# Designing a minibinder for LexA repressor

The target is LexA repressor from Planctomycetia: MKPTKPGRGRPRQTEITEGQSRALDELSAAIDRNGIAPTMTELGEQLGITAASAHQLILQLERKGYVRRQPRKARSLRVIRRPSQSIGSMKSVPLIGVVKAGPAMLAEENRLGEVMVASGLVGRGQCFALEISGDSMKDADMRNGDVVIVRRQLIAENGEIIVAMIDDEATVKRLETDDGVVRLMPENRKYKPIEVQPDSDFRVLGKVIGVSRKSES

Starting binder: HKRVILMQIEIEKDGEKYVFFFTYDGNKPRLVFPPSNLSPDDPDYKELYEKALERFEEEIKKLEEEE

Predicted structure:
Amino acid sequence: MKPTKPGRGRPRQTEITEGQSRALDELSAAIDRNGIAPTMTELGEQLGITAASAHQLILQLERKGYVRRQPRKARSLRVIRRPSQSIGSMKSVPLIGVVKAGPAMLAEENRLGEVMVASGLVGRGQCFALEISGDSMKDADMRNGDVVIVRRQLIAENGEIIVAMIDDEATVKRLETDDGVVRLMPENRKYKPIEVQPDSDFRVLGKVIGVSRKSES
Amino acid sequence: HKRVILMQIEIEKDGEKYVFFFTYDGNKPRLVFPPSNLSPDDPDYKELYEKALERFEEEIKKLEEEE
């Protein structure tokens, strides 16, 4: 149980309920569609609630500083603030069976399940998860059977750990690039670096942003 | 603290995908890998390369705006 009393160092409560969040999202969408703010009747119709209930949701959003209106002016609602995502919220990331280039990787038949990941880690990008096979990344604390969370992206910085394809074989390695050379570096002295050749079928599939390990049983 | 970025740029023409790899250290981009399915002698090479550079420059601008 957390302390419920706001301290003096907390200027205001900024959290909104799910109903309030849905109302804020619909208000924003209606303004985008129509160029003007909806009435409470119109907003209620879109939300599947009464106009009185919509009014109460908007009143709370106004009190919490998310919307503003001009007194005595119809259709004057504006969105002035949006909620940040909660640190405690989770997103579902598909666990894939076979690493592939292209859209087939996320096809239904290639999904083994889902992994729940903190929303703050995933952000706005698309992610996938895969199980590590082997021990080439042991010294980066990635062990056989661990699940890595990968942000799909086509950009990688020198020193980042990436998922790549070379000639239809997937690998997880640390990127080293200098003077126009690309190397995929293991994190285990038993393995040799892979220097990517110009005639290889090379693809970057994404950046490793997290590792999940199941409890031992 | 020099950042070196590897960027994969995909250009599609006539149902084919052409993948270019560039590195960038804050100065000029350097082509590291041309597409394996595109000969330097192909009459389309120059056009596809110029499109890839344009896309690369757009992506770099996005990254710099995030700073």
């Amino acid at each position: 149980m957390k302390p419920t009393k706001p301290g003096r160092g907390r200027p205001r409560q900024t959290e909104i309920t799910e109903g309030q969040s849905r109302a804020l999202d619909e208000l924003s969408a209606a303004i985008d569609r129509n160029g003007i703010a909806p009435t409470m009747t119109e907003l209620g119709e879109q939300l599947g609630i009464t106009a009185a209930s919509a009014h109460q949701l908007i009143l709370q959003l106004e009190r919490k500083g998310y919307v503003r209106r001009q007194p005595r002016k119809a259709r004057s609602l504006r969105v002035i603030r949006r909620p940040s995502q909660s640190i405690g919220s989770m997103k579902s990331v598909p666990l894939i069976g076979v690493v592939k280039a292209g859209p087939a990787m996320l096809a239904e038949e290639n999904r083994l399940g889902e992994v729940m990941v903190a929303s703050g880690l995933v952000g706005r990008g698309q992610c996938f998860a895969l199980e590590i096979s082997g021990d080439s990344m042991k010294d980066a604390d990635m062990r056989n059977g661990d699940v890595v969370i990968v942000r799909r992206q086509l950009i990688a910085e020198n020193g980042e750990i990436i998922v790549a394809m070379i000639d239809d074989e997937a690998t997880v390695k640390r990127l080293e690039t200098d003077d126009g050379v690309v190397r995929l570096m293991p994190e285990n002295r038993k393995y040799k670096p892979i220097e990517v050749q110009p005639d290889s079928d090379f693809r970057v599939l994404g950046k490793v942003i997290g590792v999940s390990r199941k409890s031992e049983s | 603290h020099k950042r070196v970025i590897l960027m994969q740029i995909e250009i599609e023409k006539d149902g084919e995908k052409y993948v270019f790899f560039f590195t960038y250290d804050g100065n000029k981009p350097r082509l590291v890998f041309p597409p394996s399915n595109l000969s330097p002698d192909d009459p389309d090479y120059k056009e596809l390369y110029e499109k890839a550079l344009e896309r690369f420059e757009e992506e770099i601008k996005k990254l710099e705006e995030e700073e």

None of these binders has been made or tested, so every structure and binding effect here is a prediction.

## The target's acidic residues and strand edge

Trial 1. The way I see it, R3L/R30I is a predicted loss for binding. The variant has no reliable docked pose. In the starting binder, R3 forms a salt bridge with target E157, and R30 hydrogen-bonds to the backbone of target D179 while touching G180. Hydrocarbon side chains can supply neither polar interaction, which may explain the loss.

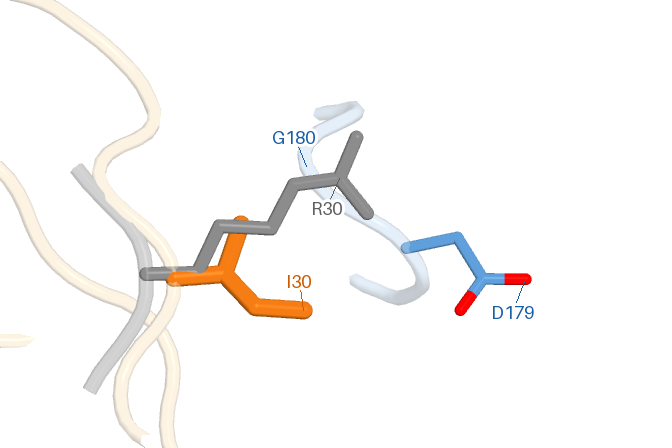
R30I near target D179 and G180, with the old side chain gray, the new one orange and target residues blue. Dashes in these pictures mark polar contacts in a single prediction; the text counts only contacts that most of the models share.

Trial 2. The predicted binding call for I5V/L6V/L63F is a loss. Binder strand position 6 keeps its backbone hydrogen bond to target A156, but valine touches A156 and T177 where leucine reached L175, V182 and F202. Binder V5 and F63 both contact target I155. I suspect the shortened reach at 6, though the edits aren't separated.

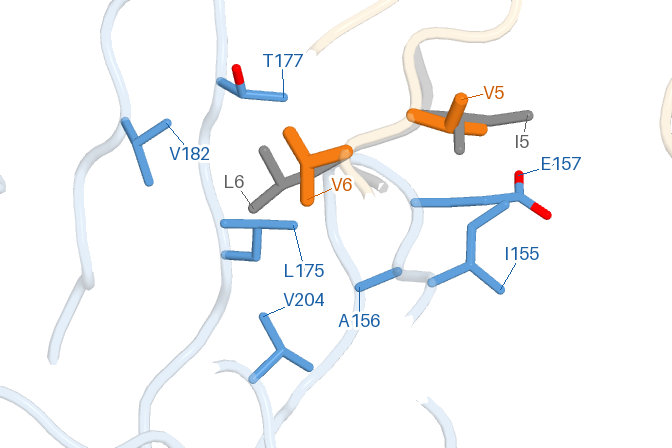
L6V and I5V near target I155, A156, L175 and V182.

Trial 3. Model output for L6I/T23V/L63F: severely impaired binding. No convincing pose emerges. Binder T23 only grazes target T177 in the incumbent, so branching next to the backbone at position 6 is again my tentative suspect. The starting design remains the incumbent.

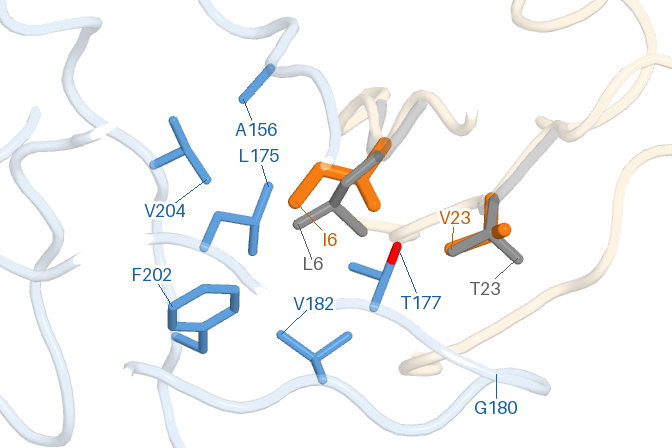
L6I and T23V near target L175, T177, V182 and F202.

## Around target E157 and R203

Trial 4. Note: L63Y is expected to strengthen the complex. On the binder's helix, leucine contacts only target I155. Tyrosine keeps that contact, extends to E157 and hydrogen-bonds with it. A ring tipped with a hydroxyl seems well suited to a spot where a greasy residue adjoins a carboxylate. This becomes the incumbent.

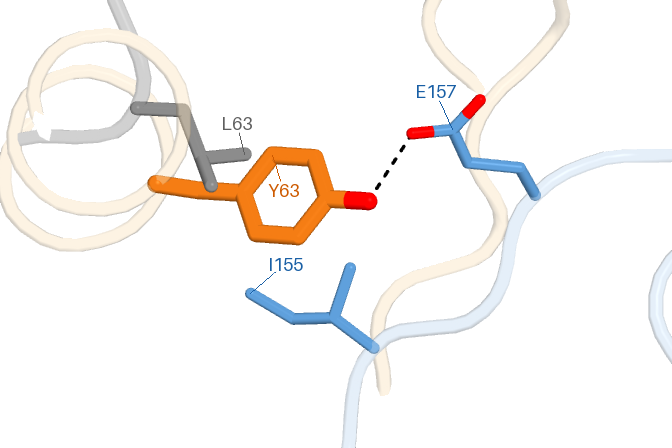
L63Y beside target I155 and E157.

Trial 5. As I read the prediction, R3I is a loss for binding. Isoleucine still rests against target E157, but the salt bridge is gone. Binder K2 also loses its bridge to target D178, while binder R30 gains one to D179. This single edit suggests that mere contact at position 3 cannot replace arginine's charge pairing.

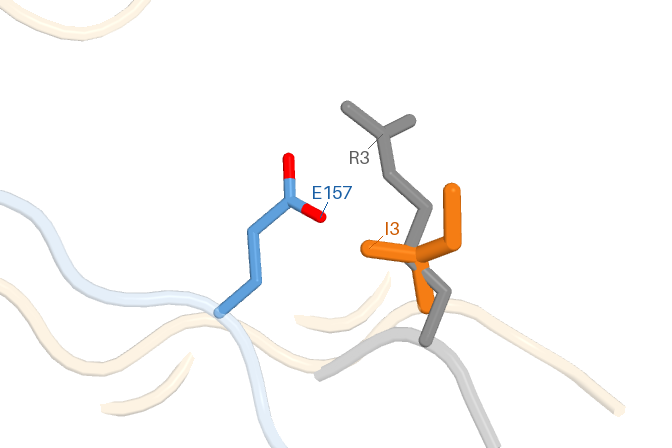
R3I beside target E157.

Trial 6. The computed binding call for V19I/E67Q is a gain. Binder strand position 19 lies against target R203 before and after. At the binder's C-terminus, E67 puts a negative charge near target E157, whereas neutral glutamine just brushes it. Relieved repulsion is a plausible cause, but the larger isoleucine may contribute. Both edits carry forward.

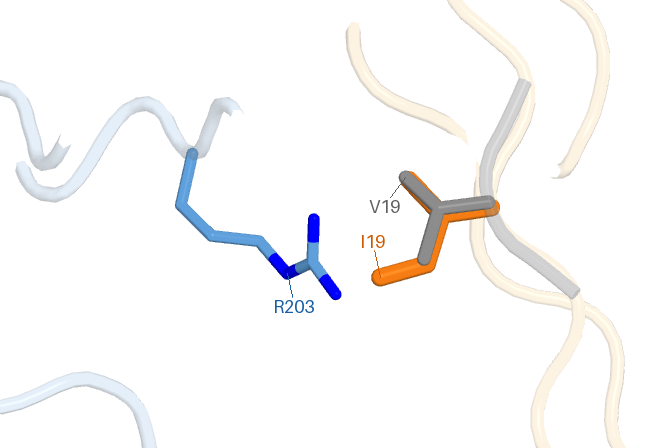
V19I beside target R203.

## The binder's sheet and the hydrophobic patch

Trial 7. Model output for M7W/E10V/F33S: much weaker binding. The model cannot place this variant reliably. In the incumbent, binder M7 contacts target I155, E10 contacts L154, and F33 covers V182, V196, P198 and F202. Serine is probably too short to cover that patch, though tryptophan might also crowd the strand edge.

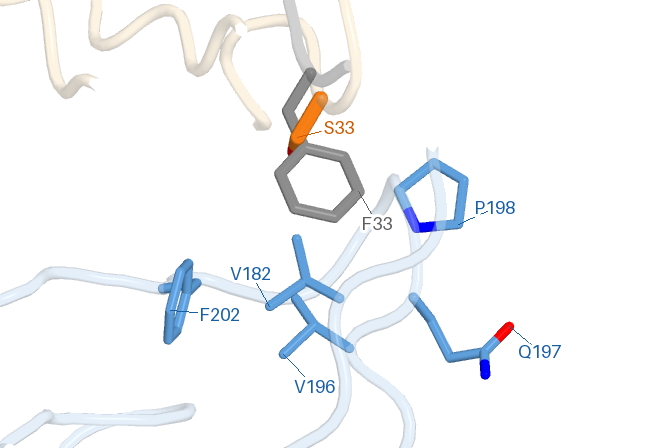
F33S near target V182, V196, P198 and F202.

Trial 8. Note: L6I/Q8Y/F21W is expected to weaken the complex greatly. Binder I6 keeps target V182 but misses L175 and F202. Y8 lacks Q8's backbone pairing with target L154 and its hydrogen bond to the V204 backbone. Binder W21 spreads onto target R203 and V204, yet binder F33 loses target F202. The extra aromatic bulk apparently cannot make up for these losses.

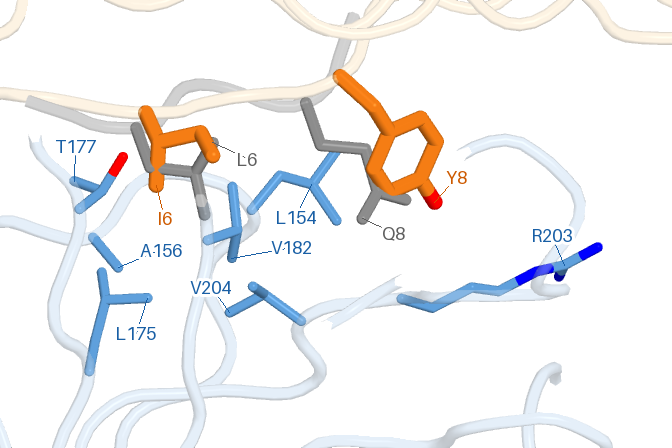
L6I and Q8Y near target L154, L175, V182 and V204.

Trial 9. The way I see it, R3K/F21Y/R30P is a large predicted loss for binding. Binder Y21 adds hydrogen bonds to the backbone of target F202 and R203. However, binder K3 barely reaches target E157, and P30 loses arginine's hold on D179 and G180. Proline lacks a backbone NH and may also distort the binder's third strand. New hydrogen bonds alone don't guarantee a better design.

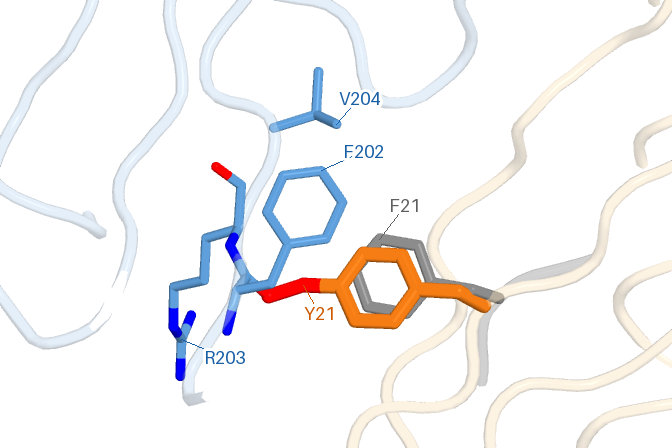
F21Y beside target F202, R203 and V204.

Trial 10. The predicted binding call for K2A/I5V/F33M is a loss. Binder A2 gives up K2's salt bridge to target D178 and backbone hydrogen bond to N158. Binder M33 keeps target V196, P198 and F202 but loses V182, while binder V5 settles against target I155. Either set of lost contacts could be responsible.

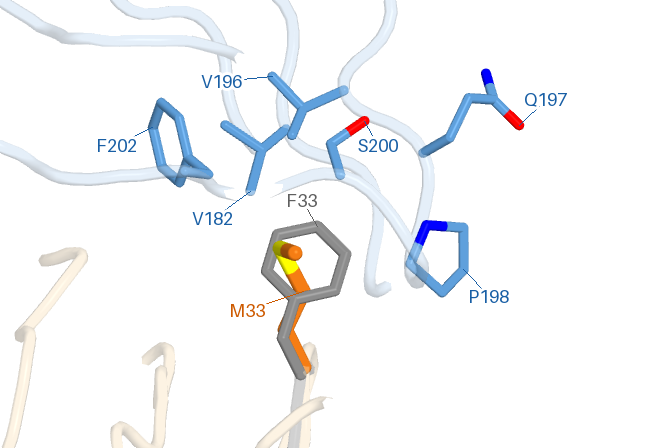
F33M near target V182, V196, P198 and F202.

Trial 11. Model output for L6E: drastically impaired binding. No dependable pose survives this single edit. Binder L6 sits among target L175, V182 and F202, where a carboxylate would likely shed its water without finding a compensating charge.

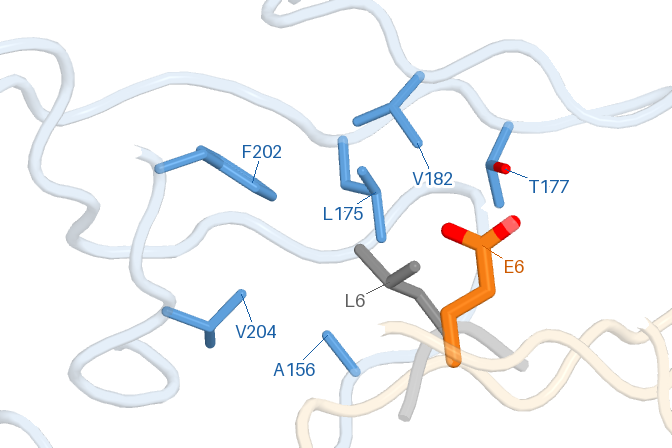
L6E laid onto the earlier design's pose, near target L175, V182 and F202.

Trial 12. Note: E10L is expected to weaken the complex. Binder E10 rests on target L154, but leucine makes no lasting contact, and binder K2 loses its hydrogen bond to target N158. Leucine beside leucine sounds attractive, and the contacts don't reveal why it falls short. The trial 6 design is still the incumbent.

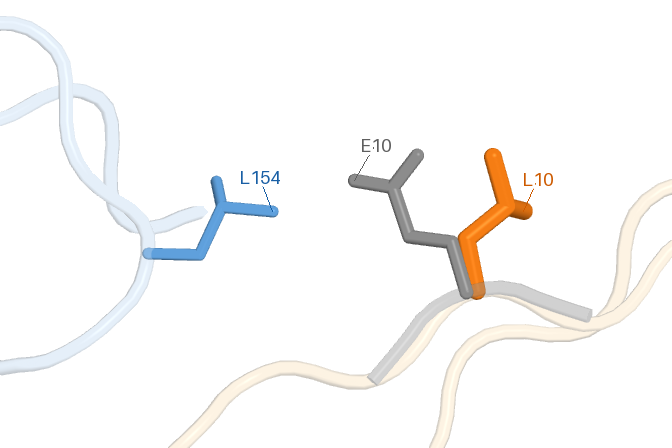
E10L near target L154.

## The patch and its flanking loops

Trial 13. As I read the prediction, L6M/F33K/E47K is a gain for binding. Binder M6 keeps target A156, L175 and V182, but loses F202. Binder K33 gives up target V182 and F202, lies along V196, Q197 and P198, and hydrogen-bonds to the backbone of P198 and S200. Lysine's hydrocarbon stem and amine tip plausibly suit this loop. Binder K47, on the helix, makes no steady contact, and binder K2's bonds to the target disappear. No edit can take sole credit, and all three enter the incumbent.

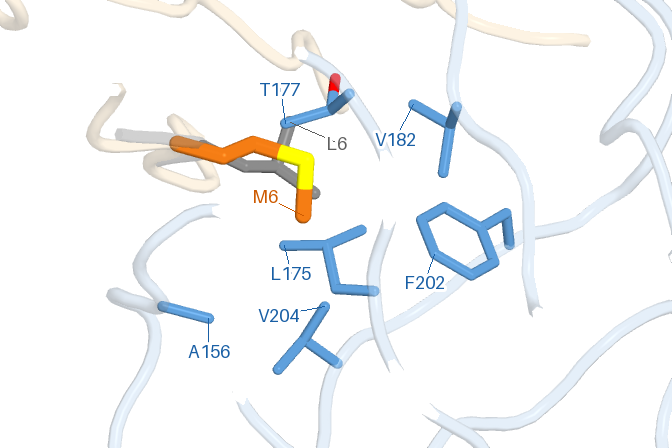
L6M near target A156, L175, V182 and F202.

Trial 14. The computed binding call for V4I/M6L/R30Q is essentially no change. Binder I4 keeps valine's backbone pairing with target N158 and its contact with D178. Binder L6 matches methionine's contacts, and Q30 only skims target G180. Leucine and methionine look interchangeable here, which hints that L6M did not drive the previous gain. The incumbent stays.

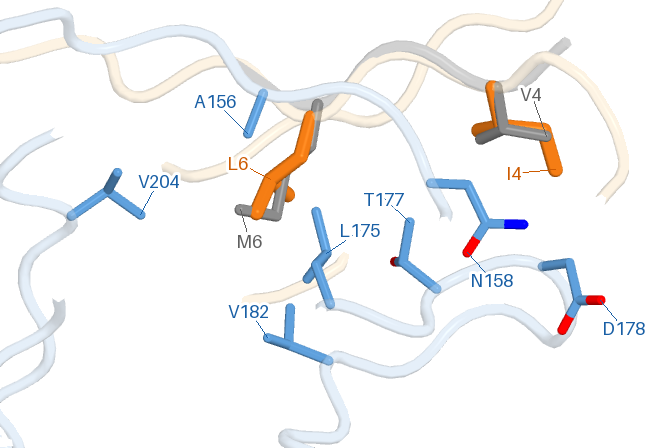
M6L and V4I near target N158, L175, D178 and V182.

Trial 15. Model output for R30Q: practically unaltered binding. In this incumbent, binder R30 only leans on target G180, without its earlier hydrogen bond to D179. Glutamine loosens that contact at no apparent cost, so the charge seems dispensable here. The edit is not kept.

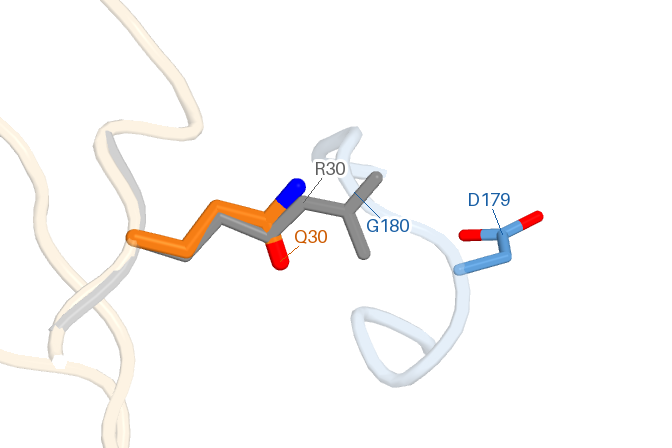
R30Q near target D179 and G180.

Trial 16. Note: M7Q/K33R is expected to weaken the complex substantially. Binder Q7 still touches target I155 and adds L154. Binder R33 keeps lysine's hydrogen bonds, adds one to the backbone of target Q197, and reaches F202. Meanwhile, binder V32 loses target V181 and V182. A polar amide against I155, or arginine displacing its neighbor, could hurt, but the contacts don't account well for so large a drop.

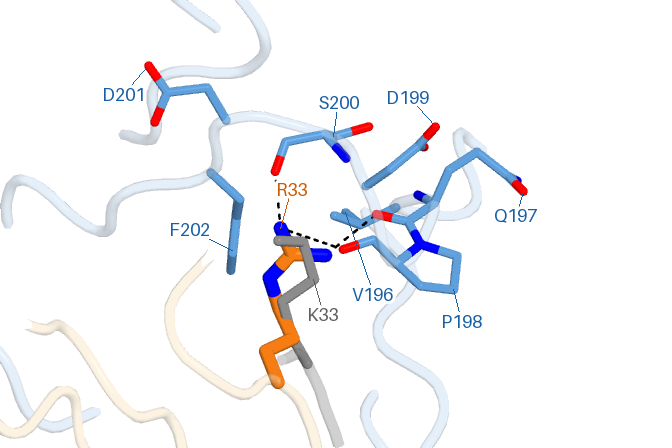
K33R beside target V196, Q197, P198, S200 and F202.

## What this target wants

The best design is the one from trial 13, carrying L6M/V19I/F33K/E47K/L63Y/E67Q. Its predicted binding is far better than the starting design's, and its modelled interface is confident.

Final binder: HKRVIMMQIEIEKDGEKYIFFFTYDGNKPRLVKPPSNLSPDDPDYKKLYEKALERFEEEIKKYEEEQ

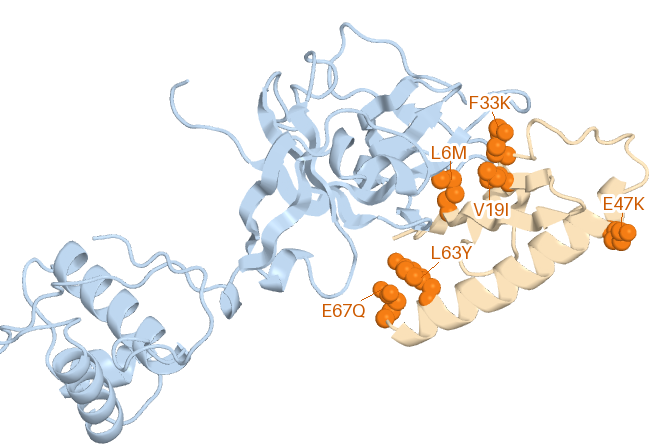
The final complex, with the target pale blue, the binder pale orange and side chains that differ from the start as orange spheres.

The predictions favor a binder that pairs its backbone along the target's strand edge, with positions 4, 6 and 8 meeting target N158, A156 and L154. Binder position 6 prefers leucine or methionine reaching toward target L175 and V182. Glutamate there is very costly, and every variant with valine or isoleucine there fares worse, though always alongside other edits.

Around target E157, the predictions favor binder R3 for its salt bridge and Y63 for its hydrogen bond plus packing on target I155. A neutral residue at binder position 67 probably helps too.

At binder position 33, the best design uses lysine to lie along the target's P198 loop and bond to its backbone. Serine, methionine and arginine appear there only in poorer combinations. Binder M7, Q8, E10 and F21 are safest left alone, I19 sits comfortably on target R203, and position 30 tolerates glutamine.

The things to avoid are a buried charge at binder position 6, an acid facing target E157, and hydrophobic replacements for binder R3 or E10.